# Nanobody design review: the Oscillibacter DUF5348 domain-containing protein

The target is the DUF5348 domain-containing protein from Oscillibacter.

Target sequence: MREGILIPDMQSGRADIHFSSDDCYGGLHCGTTMDIWLNEQWVPTRIEMDSRGWFLVGVQIETLWGQRVRIRW

Starting nanobody, numbered sequentially rather than by an antibody scheme: DVQLVESGGGLVQAGGSLRVSCAASGRTSSIQFVGWFRQAPGKEREFVAAIIVNVGYLYYADSVKGRFTISRDSAKNTVYLQMNSLKPEDTAVYYCAAMEPGRQSVSPSEDQWPYWGQGTQVTVSS

Folding the sequences together gives this model.
């Protein structure tokens, strides 16, 4: 598992994960699974897109971008 | 409900440096992105740089990468654009823009940014 923050990619319009410096996941696809850090624990989720934009399935968050996530490698 | 005021523009010789500032007021807690755009005479506004204010992640247009640096002073609700190695083609009105949190990706297109300042003139002489 590798930790990062959830960011938008301005060029592609995709969601991405920033790990460090210039190191990013490289553009997320719908259905990509990850954990989000919520309430002092890792919660499994996946990223999807609908007509209103990107979202994480089954979690309650006020702000999408900037969330601490980790992804299987 | 969000006001943006740019400052720090002026006349500078090519190769010089200048820092412009964007002070935000009003409902600033509702702002997640702050960006800089510029508009040269006879041209459309173009994206320059942006910051995700809650995490400090940065975006730059290719034309300014390595020469310009965006930064934020959270205590003052102020975002800066440090412009080094200035060229005559950097001459423009520089506009600050802001965007609330959302589920959509941030865009380099001016149409996607709801809040704007009135701009500050930067003139680079040869």

All structures and outcomes here come from prediction, not measurement.

## Trial 1

With Q to L at position 32, V to L at 53, Q to R at 104 and S to Y at 105, the binder's predicted affinity rises. This becomes the running best.

In CDR3, R104 takes over from R103 the salt bridge to target D50 and the backbone hydrogen bond with target W54, while R103's backbone now bonds to target W65. Y105 gives up serine's hydrogen bond to target D9 but reaches target M49 as well as G13. In CDR1, L32 loses glutamine's bond to target W65, and CDR2 position 53 still has no lasting contact. The rearranged CDR3 plausibly explains the gain, though no swap is isolated.

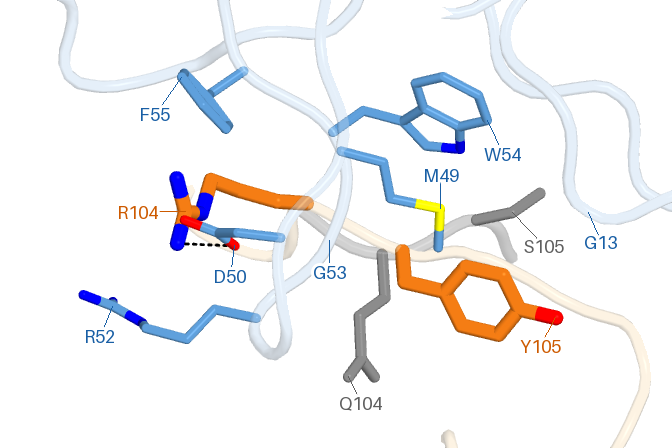
Q to R at 104 and S to Y at 105 (old gray, new orange), with target G13, M49, D50 and W54 in blue. Dashes in these pictures mark polar contacts in a single prediction; the text counts only contacts that most of the models share.

## Trial 2

Swapping F to P at position 33 and Y to L at 59 is predicted to be very harmful to binding.

The variant cannot be placed reliably on the target. In the running best, both rings lie against target P8 and M10, and F33 also meets target W65. Removing them probably strips out central packing, and proline may distort CDR1.

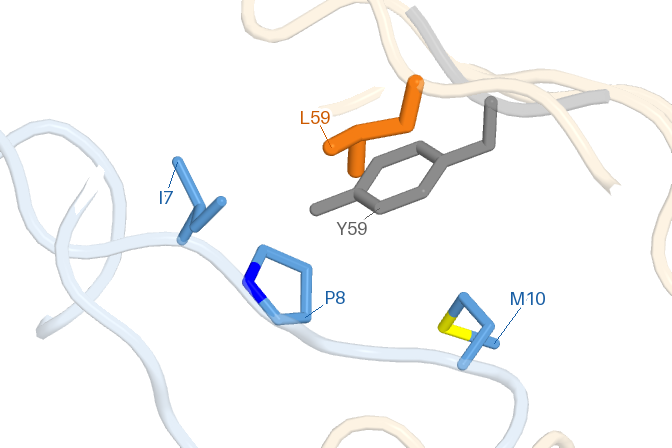
Y to L at 59, with target I7, P8 and M10.

## Trial 3

Applied to the running best, Y to L at position 59 and G to V at 102 yield a much looser predicted binder.

In CDR2, L59 still contacts target P8 and M10 but has no hydroxyl to bond with the P8 backbone. V102 gains a backbone hydrogen bond to target T63, while binder Y105 leaves target G13. Either the missing hydroxyl or a branched residue replacing flexible glycine could be responsible.

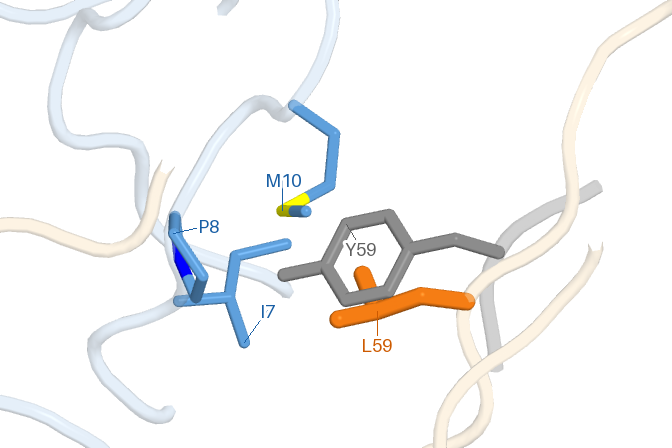
Y to L at 59, beside target I7, P8 and M10.

## Trial 4

The sequence containing N to L at position 54 and S to G at 107 is predicted to bind far more loosely.

No dependable model of the complex emerges. Binder N54 normally hydrogen-bonds to the backbone of target W65, which a leucine side chain cannot do. S107 only grazes target M10, though glycine there might make CDR3 too mobile.

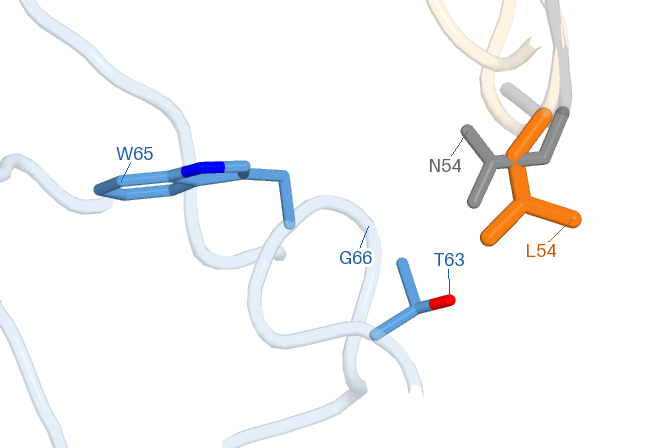
N to L at 54, overlaid on the earlier pose, with target T63, W65 and G66.

## Trial 5

What P to S at position 101 and W to F at 113 produce is weaker predicted binding.

S101 keeps proline's contact with target T63, but the smaller F113 hardly reaches target M10, where tryptophan rested. Reduced cover of that methionine is a likely cost, despite added packing by binder L32 and Y57.

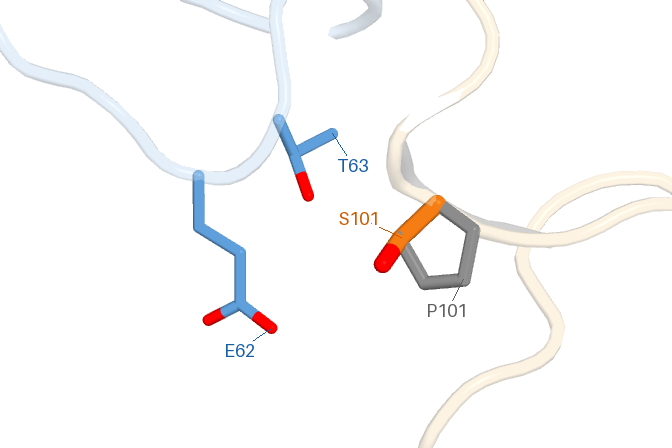
P to S at 101, with target E62 and T63.

## Trial 6

With V to I at position 55 and Y to D at 59, predicted affinity falls sharply.

D59 bonds to the backbone of target M10, but abandons target P8 and brings a negative charge near target D9. I55 keeps target G66 while losing I5, and binder I52 comes off target I7. Repulsion and thinner CDR2 packing may both contribute.

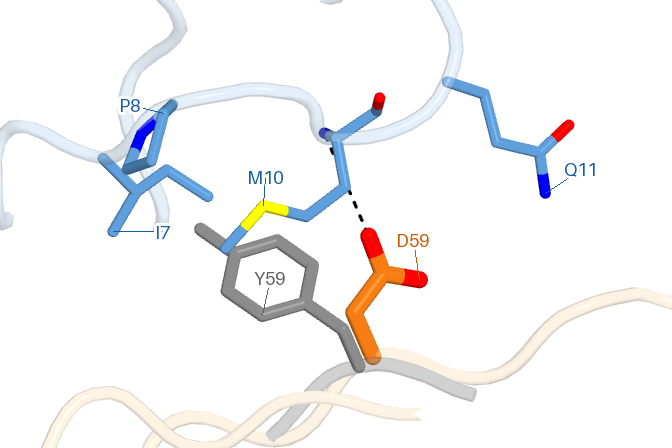
Y to D at 59, with target I7, P8, M10 and Q11.

## Trial 7

Together, F to Y at position 33, A to L at 50, Y to V at 57 and R to Q at 104 are strongly detrimental to computed binding.

The pose is uncertain, so only the old contacts offer clues. Glutamine cannot keep R104's salt bridge to target D50, and valine lacks Y57's reach across target I7 and H18. Larger residues at 33 and 50 might also crowd target M10.

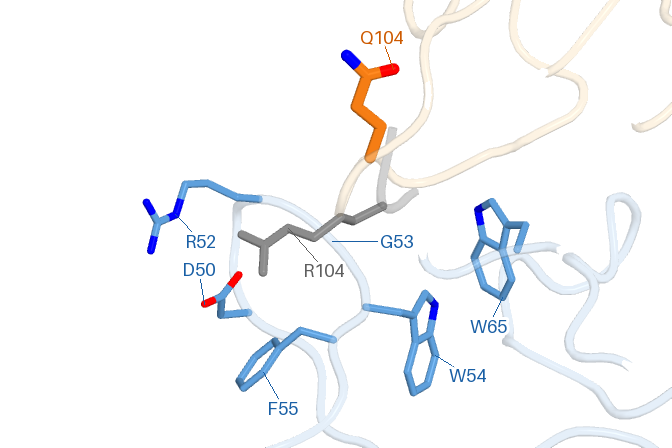
R to Q at 104, with target D50, R52, W54 and F55.

## Trial 8

Swapping Y to D at position 57 and G to S at 102 yields a binder expected to hold the target far more loosely.

Again there is no trustworthy pose. Binder G102 only skims target E62, whereas Y57 covers target I7 and H18. Replacing that ring with a short, charged side chain seems the likelier cause.

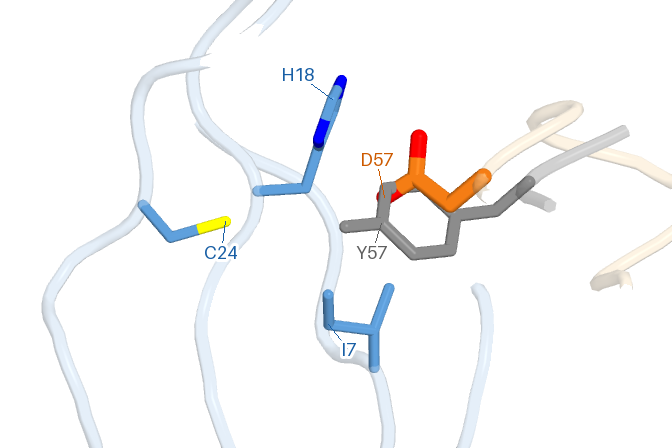
Y to D at 57, with target I7, H18 and C24.

## Trial 9

The sequence containing V to T at position 34 and Y to F at 105 binds with about the same predicted tightness, and neither swap is kept.

Binder position 34 has no consistent target contact either way. F105 meets target G13 and M49 as tyrosine does, suggesting that the hydroxyl is dispensable here.

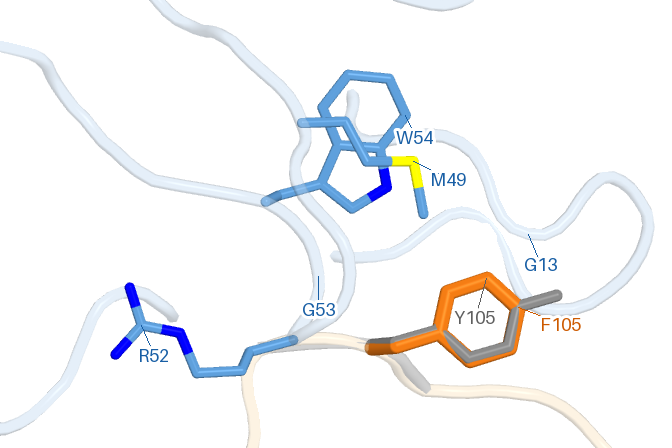
Y to F at 105, with target G13 and M49.

## Trial 10

What P to L at position 101 and G to S at 102 produce is tighter modelled binding. Both swaps join the running best.

L101 packs against target E62 where proline met T63, and binder L32 now settles on target T63. S102, like glycine, only brushes target E62. Leucine's reach or a backbone freed from proline may help. The serine's presence here also points to the aspartate as the main problem in trial 8.

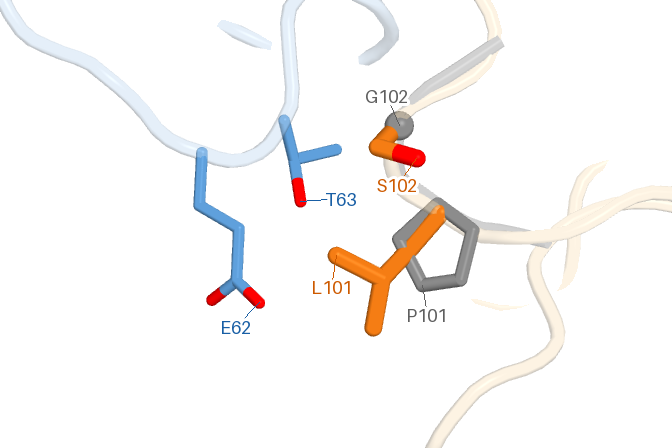
P to L at 101 and G to S at 102, with target E62 and T63.

## Trial 11

With I to L at position 52 and P to V at 108, predicted affinity rises, and both swaps are carried forward.

V108 keeps the contact with target M10, adds target Q11 and forms a backbone-to-backbone hydrogen bond with M10. Valine has the amide hydrogen that proline lacks, which may permit this bond. In CDR2, position 52 shifts from target I7 to W65. Binder A50 also closes on target M10, and L101's backbone bonds to target T63. Either swap could carry the gain.

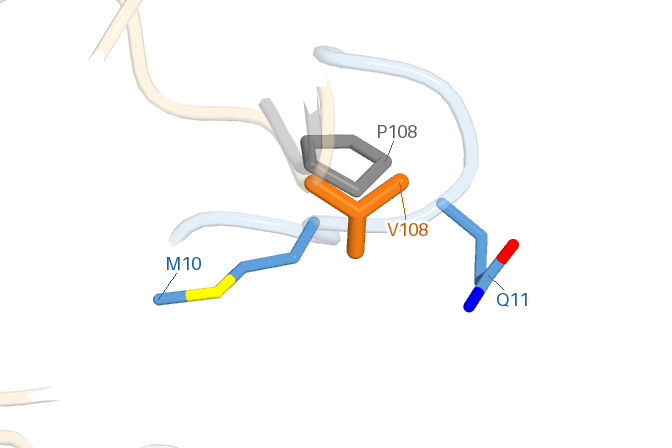
P to V at 108, with target M10 and Q11.

## Trial 12

For predicted binding, L to R at position 32 and L to I at 52 are very harmful.

Both leucines lie against target W65, and neither replacement does: R32 just grazes target T63, and I52 returns to target I7. Binder N54 also loses its bond to that tryptophan's backbone. This retreat from target W65 probably explains the drop.

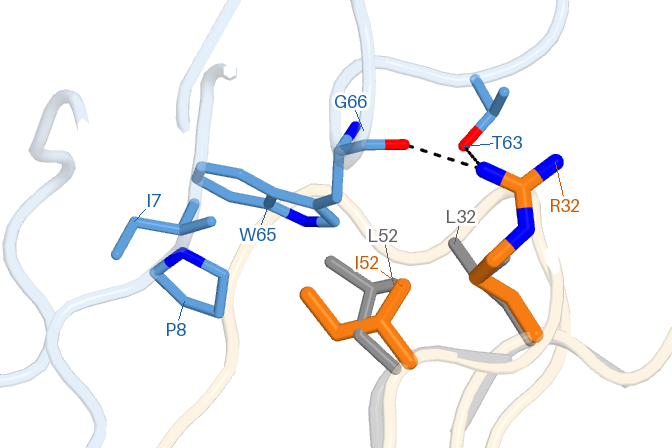
L to I at 52 and L to R at 32, with target I7, T63 and W65.

## Trial 13

Applied to the running best, Y to F at position 59 and V to L at 106 yield a looser predicted binder.

F59 preserves the ring packing but loses the hydrogen bond to target P8. L106 retains target P8, M10 and W65, although binder A50 slips off target M10 and L101 stops packing against target T63. The lost hydroxyl is a plausible cost, but leucine's bulk may share the blame.

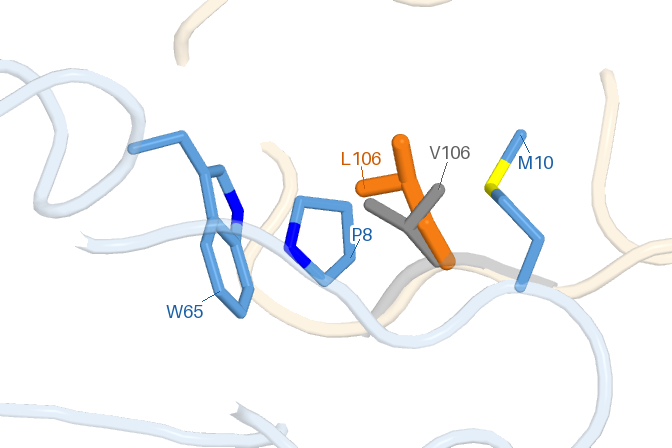
V to L at 106, with target P8, M10 and W65.

## Trial 14

The sequence containing V to F at position 55 and V to N at 106 is expected to bind much more loosely.

F55 holds target I5 but loses G66. N106 keeps only target W65, leaving P8 and M10, and binder R103 loses its backbone bond to target W65. A polar amide appears ill-suited to this nonpolar patch, and phenylalanine may be too large at 55.

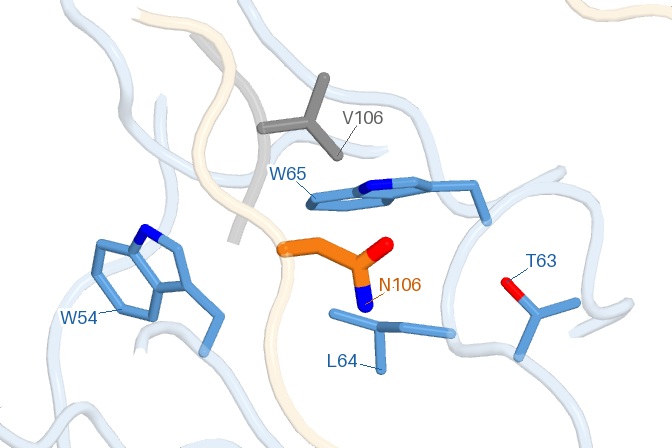
V to N at 106, the old binder overlaid on the new pose, with target W54, T63, L64 and W65.

## Trial 15

What N to L at position 54, V to D at 55, S to R at 102 and Y to F at 105 produce is far weaker predicted binding.

L54 trades its hydrogen bond for packing against target W65 and G66. D55 leaves target I5 and G66 to bond with H18. Binder F33 and L52 both lose target W65, while R102 makes only glancing contact. F105 keeps its partners and looks harmless in trial 9, so disruption of CDR2 is the likelier explanation.

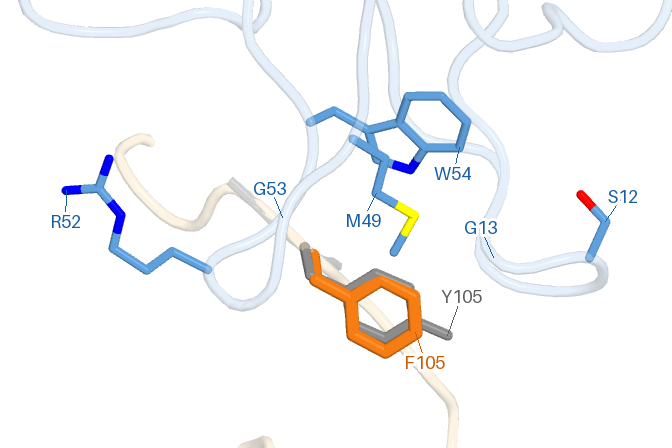
Y to F at 105, with target S12, G13 and M49.

## Trial 16

With S to T at position 102 and V to L at 106, computed affinity falls steeply.

T102 only brushes target E62 and T63. L106 keeps target P8 but loses M10 and W65, and binder R103's backbone bond to target W65 disappears. Leucine retains those contacts in trial 13, so the combined bulk of these swaps may be displacing CDR3.

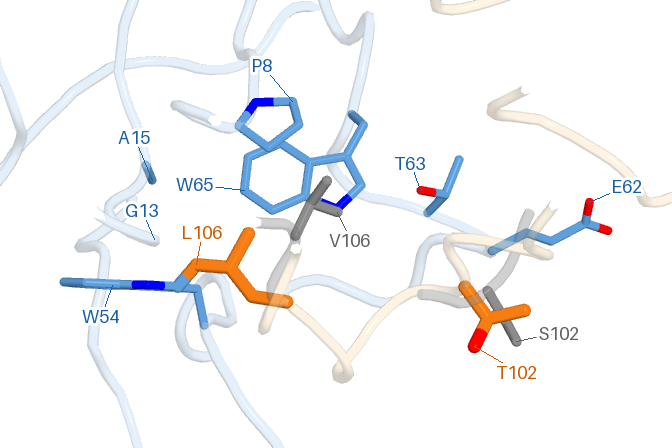
V to L at 106 and S to T at 102, the old binder overlaid on the new pose, with target P8, E62, T63 and W65.

## The overall best design

The best design combines the swaps of trials 1, 10 and 11. It is predicted to bind far more tightly than the start, with a confidently modelled interface.

Final sequence: DVQLVESGGGLVQAGGSLRVSCAASGRTSSILFVGWFRQAPGKEREFVAAILLNVGYLYYADSVKGRFTISRDSAKNTVYLQMNSLKPEDTAVYYCAAMELSRRYVSVSEDQWPYWGQGTQVTVSS

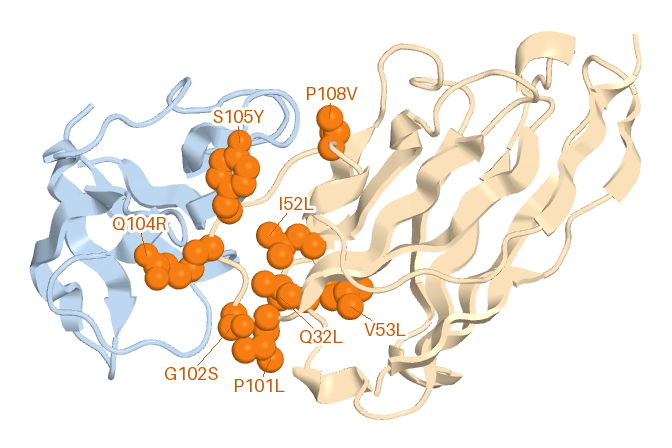
The final complex, with the target pale blue, the binder pale orange and side chains that differ from the start as orange spheres.

## What this target wants from a binder

The predictions favor nonpolar cover of target P8, M10 and W65. Binder F33 and a compact V106 span that patch, leucines at 32 and 52 meet target W65, and binder F47, A50, V108 and W113 surround target M10. Nearby, binder V55 and Y57 cover target I5 and I7.

They also favor hydrogen bonds to the target's backbone, from the side chains of binder Y59 and N54 and the backbones of L101, R104 and V108. Arginine at 104 suits target D50, and either tyrosine or phenylalanine serves at 105.

Because swaps are always combined, individual preferences remain inferences. The predictions argue against replacing binder Y59 or N54, placing aspartate at 55, 57 or 59, going larger than serine at 102, or making 106 bulkier or polar.